# Editing a nanobody against Branchiostoma DCDC2

The nanobody covers a patch of Branchiostoma DCDC2 made up of one face of a helix, the loop and strand that follow it, and parts of nearby loops. The surface mixes acidic and basic side chains with proline and glycine. Nothing here has been assayed: all structures and effects on binding are model predictions.

Target: MSSLQAAQAVRTVHIHKNGDKFQDPKKFVVNQRQCPDMDTFLDEVTKKMGPTSRGPLRRIHTPNTGHQVPHLQDLQPGQHYVAAGNERFEKMK

Starting nanobody: EVQLVESGGGLVQAGGSLRLSCVASGIISSSSRLAWYRQPPGNERDWVATITRHATFYADSVKGRFTVSRDNAKNTLYLQMNSLEPEDTATYYCWDSDRDIWGQGTLVTVSS

A model of the two together, with the target as the first chain:
Amino acid sequence: MSSLQAAQAVRTVHIHKNGDKFQDPKKFVVNQRQCPDMDTFLDEVTKKMGPTSRGPLRRIHTPNTGHQVPHLQDLQPGQHYVAAGNERFEKMK
Amino acid sequence: EVQLVESGGGLVQAGGSLRLSCVASGIISSSSRLAWYRQPPGNERDWVATITRHATFYADSVKGRFTVSRDNAKNTLYLQMNSLEPEDTATYYCWDSDRDIWGQGTLVTVSS
Repeated sequence: MSSLQAAQAVRTVHIHKNGDKFQDPKKFVVNQRQCPDMDTFLDEVTKKMGPTSRGPLRRIHTPNTGHQVPHLQDLQPGQHYVAAGNERFEKMK
Repeated sequence: EVQLVESGGGLVQAGGSLRLSCVASGIISSSSRLAWYRQPPGNERDWVATITRHATFYADSVKGRFTVSRDNAKNTLYLQMNSLEPEDTATYYCWDSDRDIWGQGTLVTVSS
């Protein structure tokens, strides 16, 4: 495991809450030592941004196309994502 | 093959308490997310509470009154309901999010 791979495991992303036009996006630091998987990350996001009316945040989507991002390691530094619960994804405008 | 069975529903006065149970016929400890939903008469199924491996989350309408918990040794999910209101009247369902399976429901009626 290279030191370059360890450095890239720490990144900042911007999370929007699906369907909530009133809440500004929040910055989250993704650090795989503290947060080994997407479920753990989404529990933290839900704690800070609140659940939706349909439940806690369970999925991360790309903002324009709505594709689900399945793995924490796929989150890219500086990028914006939409976190959603059990409701339908709403594209950012 | 996992099945979920709710119990503990019934008729209760407003302000009263009930504890619902959801017993799984299989191993529940592998499930990372378990939830309670409710369906009021003539309405859609609404989210009530979720328990994950790390946290619990509640709908605004029940926060502070309801507590979700789990006992993995007994393969059971619980919902403690306090300070019940007539608006809490519904059929309550448990849901295993990872397996996408539902129980058959237990009716809770809260009288004024």

Numbering is sequential along each chain, with no antibody scheme. Each mutant is made from, and compared with, the best design so far, called the reference. All edits are in the binder.

## H54T

Binder H54, in CDR2, rests against T40 on the target helix. When H54T is introduced, predicted binding improves, and the mutant becomes the reference. The threonine hydrogen-bonds to target D43, while binder Y37 loses its bond to target N86. A short hydroxyl side chain probably suits the carboxylate better than the histidine ring does.

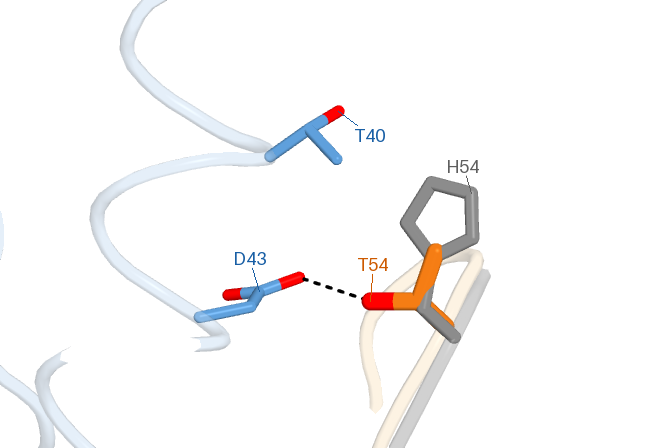
H54T beside target T40 and D43, with the old side chain gray, the new one orange and target residues blue. Here and below, any dashes link polar atoms that lie close in one sampled model; the text counts only contacts that most of the models share.

## T54D

Binder T54 hydrogen-bonds to target D43. T54D is a predicted loss for binding and is dropped. Aspartate replaces a hydrogen-bond donor with a negative charge close to D43, so repulsion is the likely cause.

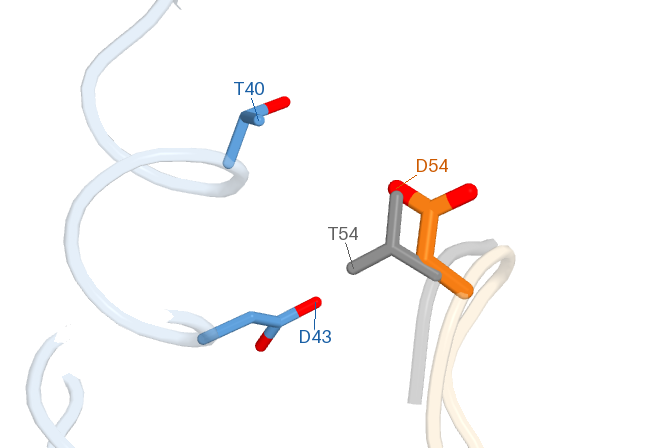
T54D beside target T40 and D43.

## D100G

Binder D100, in CDR3, has no consistent contact with the target. With D100G, computed affinity falls below that of the reference, which stays. Glycine makes no steady contact either, and binder Y37 regains its bond to target N86, so the contacts do not explain the loss.

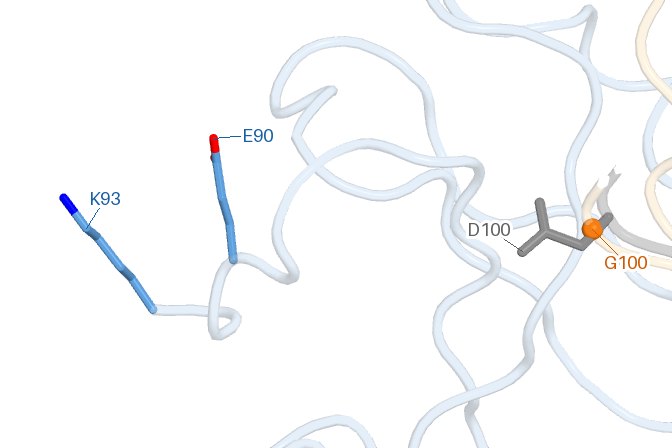
D100G with target E90 and K93.

## W95Y+S97R

In the reference CDR3, W95 only grazes target N86 and S97 has no steady partner. The pair seems to leave predicted affinity where it was, and is not kept. Y95 makes no lasting contact, while R97 lies against the like-charged target R58. Binder R33 stops packing on R58, and binder R53 gains a hydrogen bond to target T40. These changes may cancel out.

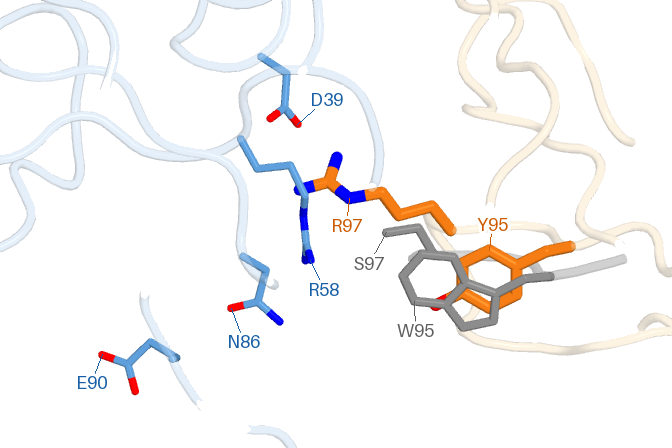
W95Y+S97R with target D39, R58, N86 and E90.

## T54Y+A55W

Binder T54 bonds to target D43, and its CDR2 neighbour A55 brushes target K47. When both become aromatic, modelled binding weakens, so the reference stands. W55 packs against D43 and K47, but Y54 finds no steady partner and binder R33 stops packing on target R58. The added bulk apparently fails to repay the lost hydrogen bond.

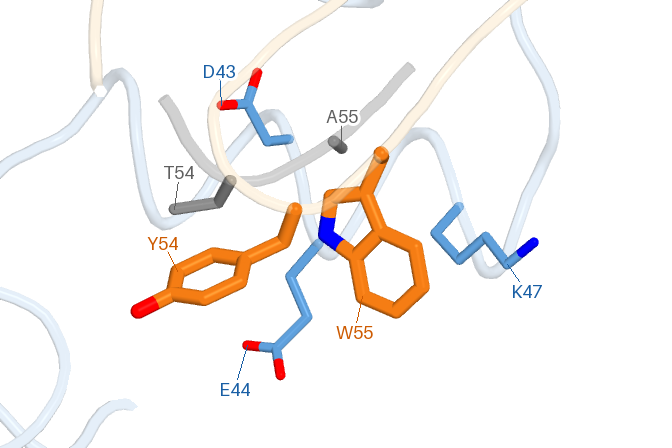
T54Y+A55W beside target D43, E44 and K47.

## A55S+F57Y

Binder A55 brushes target K47, while F57, also in CDR2, sits against target D43, T46, K47 and P56. This pair is a large predicted loss and is discarded. S55 still only brushes K47, and Y57 keeps just T46 and P56. Elsewhere, binder D46 gains a salt bridge to target R54, binder W95 meets target R58, and binder D98 nears the like-charged target D39. The tyrosine hydroxyl may upset a close fit, though neither edit is tested alone.

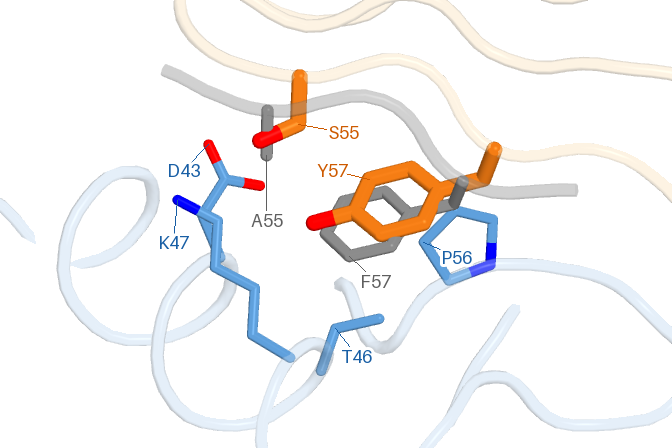
A55S+F57Y beside target D43, T46, K47 and P56.

## R33L+F57Y

Binder R33, in CDR1, forms salt bridges with target D39 and D43, bonds to the D39 backbone and lies against the like-charged target R58. Binder F57 spans the target helix and P56. Computed affinity drops sharply with R33L+F57Y, and the reference stays. No reliable binding mode emerges. Leucine cannot form salt bridges, but F57Y could also be responsible.

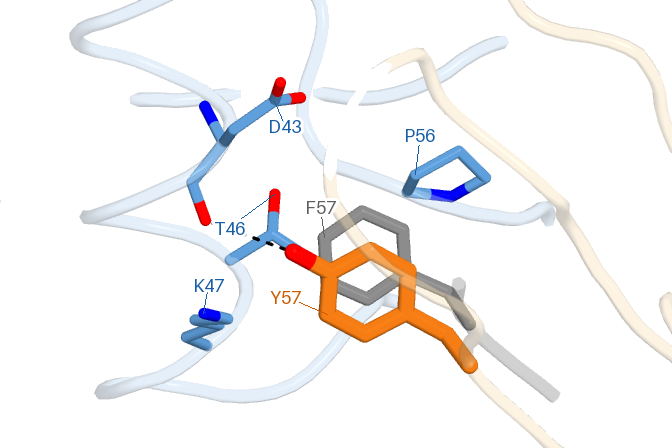
F57Y beside target D43, T46, K47 and P56.

## F57L+D100P

Binder F57 covers target D43, T46, K47 and P56, while D100 has no steady partner. The pair appears to leave predicted affinity far lower and is dropped. The binder's position becomes uncertain. Leucine lacks the ring's flat face and proline may distort CDR3, but their effects cannot be separated.

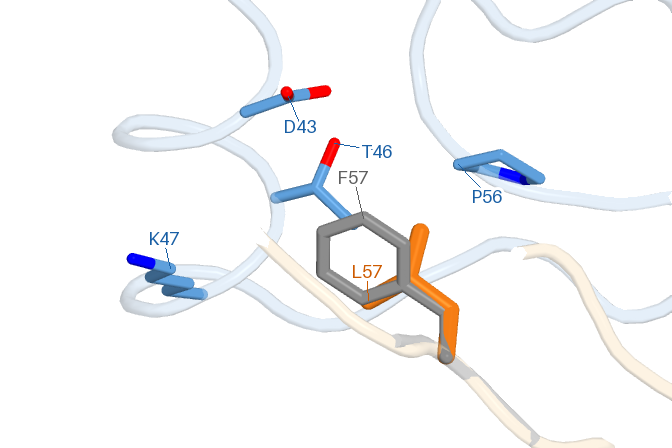
F57L, laid onto the reference pose, with target D43, T46, K47 and P56.

## F57N+S97Y

Binder F57 lies between the target helix and P56, and S97 makes no lasting contact. When F57N+S97Y is introduced, predicted binding is greatly weakened, and the reference is unchanged. The complex has no dependable arrangement. A small polar amide is plausibly a poor substitute for the ring, though Y97 may contribute.

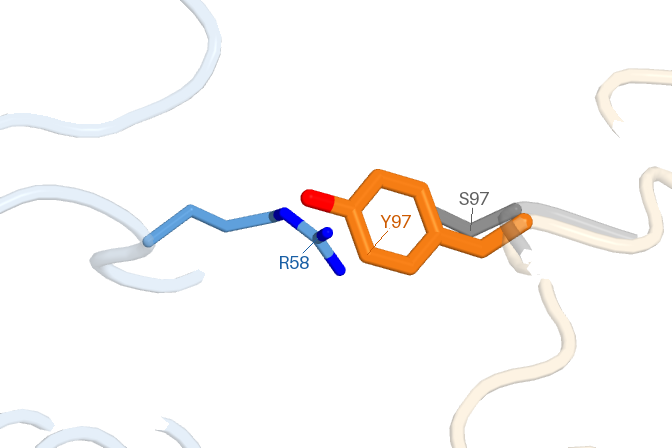
S97Y, laid onto the reference pose, with target R58.

## A55L+S97P

Binder A55 touches target K47 lightly, and S97 has no regular partner. The pair is a modelled loss for binding and is not kept. L55 packs on target D43 and K47, and P97 grazes target R58. However, binder T52 and T54 lose their hydrogen bonds to D43, and F57 loses contact with it. Leucine may crowd its neighbours off this aspartate, although the proline's share is unknown.

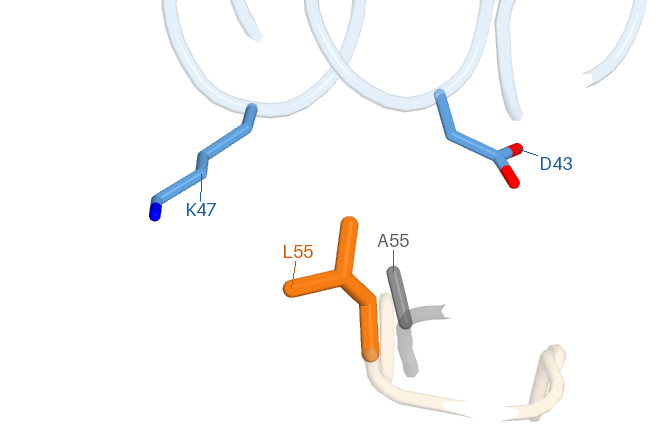
A55L beside target D43 and K47.

## R33D+T54S

Binder R33 pairs with target D39 and D43 but also presses against target R58, and binder T54 bonds to D43. Computed affinity rises with R33D+T54S, which becomes the reference. The pose shifts: D33 packs against R58 and forms a salt bridge with it, while S54 keeps the bond to D43. Turning repulsion into attraction is a plausible reason, but neither edit is isolated.

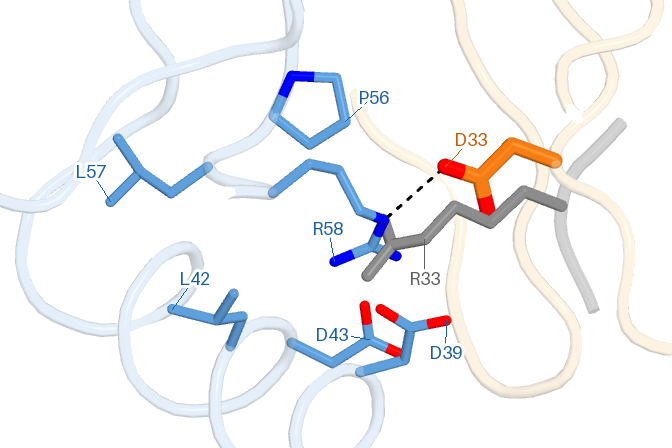
R33D among target D39, L42, D43, P56, L57 and R58.

## D33F+F57L

Binder D33 pairs with target R58, and F57 still lies on the target helix and P56. D33F+F57L seems to leave predicted affinity much lower and is discarded. No trustworthy pose is found. The edits remove both a charge partner and a packing ring, and either loss could matter.

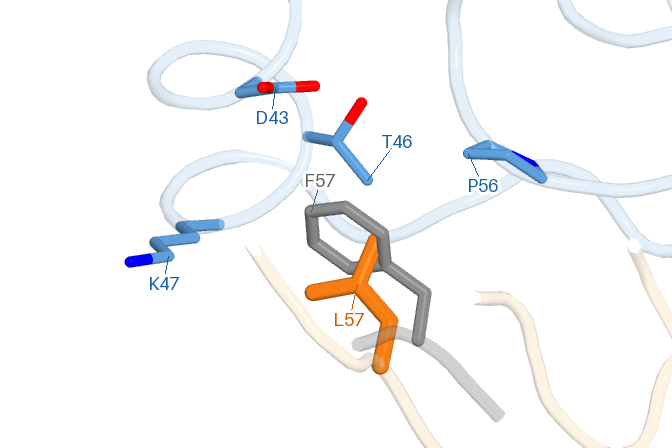
F57L beside target D43, T46, K47 and P56.

## T52Y

Binder T52, in CDR2, both packs against target D43 and hydrogen-bonds to it. When T52Y is introduced, modelled binding weakens greatly, so the reference stays. The binder cannot be placed with confidence. Tyrosine retains a hydroxyl, but its ring probably holds that group too far out and crowds the site.

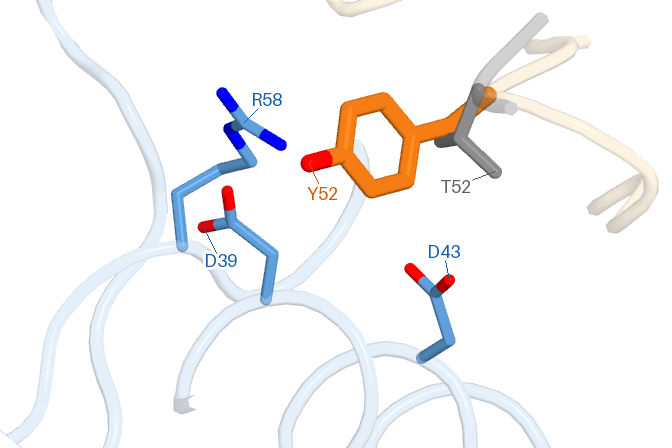
T52Y with target D39, D43 and R58.

## T52F+R53N

Binder T52 bonds to target D43, and binder R53, next along CDR2, forms a salt bridge with target D37. The pair is a large predicted loss and is dropped. The pose is again unresolved. Phenylalanine adds bulk without a hydrogen-bond donor, which fits the T52Y result, so the separate cost of R53N is unknown.

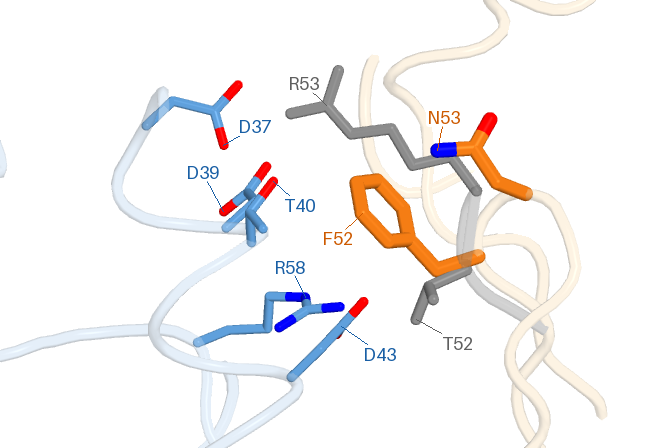
T52F+R53N, laid onto the reference pose, with target D37, D39, T40, D43 and R58.

## D33W+S54H

Binder D33 pairs with target R58, and S54 bonds to target D43. Computed affinity is diminished with D33W+S54H, and the reference stands. W33 packs on R58 without a salt bridge, and H54 only skims target T40 and D43. Binder T52 stops packing on D43, while the backbone of binder R45 gains a bond to target R54. The lost polar contacts probably outweigh that gain.

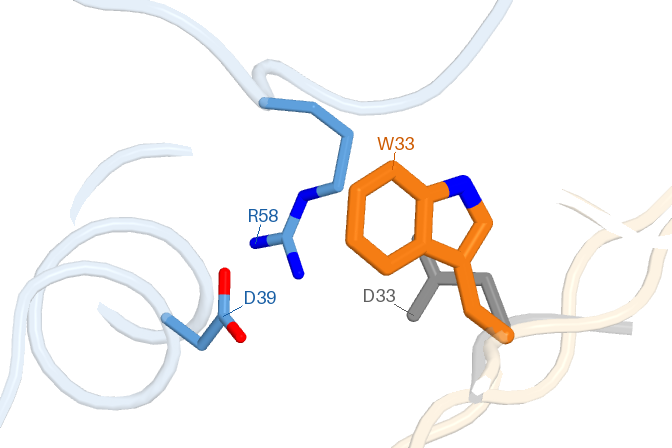
D33W beside target D39 and R58.

## F57T

Binder F57 rests on target D43, T46, K47 and P56. F57T appears to leave predicted affinity far lower and is not kept. No convincing pose remains. As a lone edit, it shows that the prediction depends on this position, probably because threonine is too small to span helix and loop.

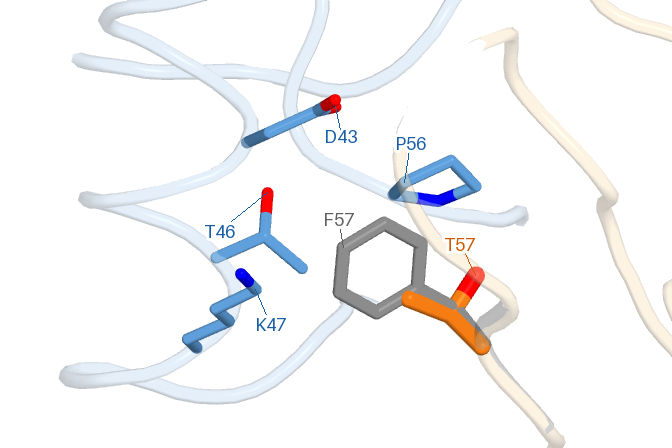
F57T, laid onto the reference pose, with target D43, T46, K47 and P56.

## T52D

Binder T52 sits against target D43 and hydrogen-bonds to it. When T52D is introduced, predicted binding falls steeply, and the reference stays. The binder has no well-defined position. Aspartate is similar in size but would face D43 with a like charge, suggesting that smallness alone is not enough.

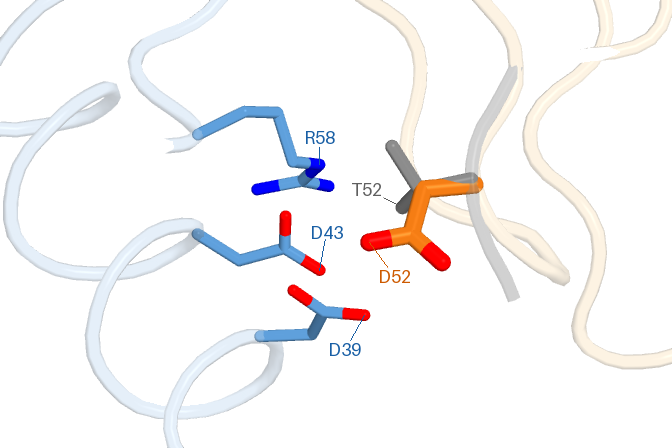
T52D with target D39, D43 and R58.

## The resulting design

The best design overall carries R33D+H54S relative to the start, with position 54 changed by way of threonine. It is predicted to bind far better than the starting nanobody, and its modelled interface is moderately confident.

Final nanobody: EVQLVESGGGLVQAGGSLRLSCVASGIISSSSDLAWYRQPPGNERDWVATITRSATFYADSVKGRFTVSRDNAKNTLYLQMNSLEPEDTATYYCWDSDRDIWGQGTLVTVSS

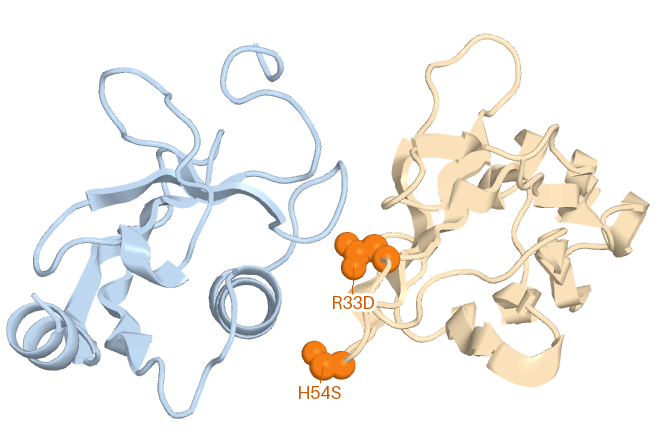
The whole final complex, with the target pale blue, the binder pale orange and side chains that differ from the start as orange spheres.

## What the target wants

The predictions favor small hydroxyl side chains facing target D43: threonine at binder position 52, and serine or threonine at 54. They favor phenylalanine at binder 57, lying across target D43, T46, K47 and P56. Every mutant that replaces it fares far worse, although only F57T does so alone. Aspartate at binder 33 appears to suit target R58, with the caveat that it arrives together with T54S.

Other binder residues complete the modelled interface without being tested singly. R53 pairs with target D37, Y37 bonds to the backbone of target R54, and W95 rests on target N86. W47 covers the target loop from P51 to P56, with T50 also against P56.

The predictions disfavor acidic or aromatic side chains at binder 52 and 54. They also caution against replacing D100 with glycine and, on evidence from paired edits only, against bulk at binder 55. Extra packing does not appear to compensate for lost hydrogen bonds to target D43.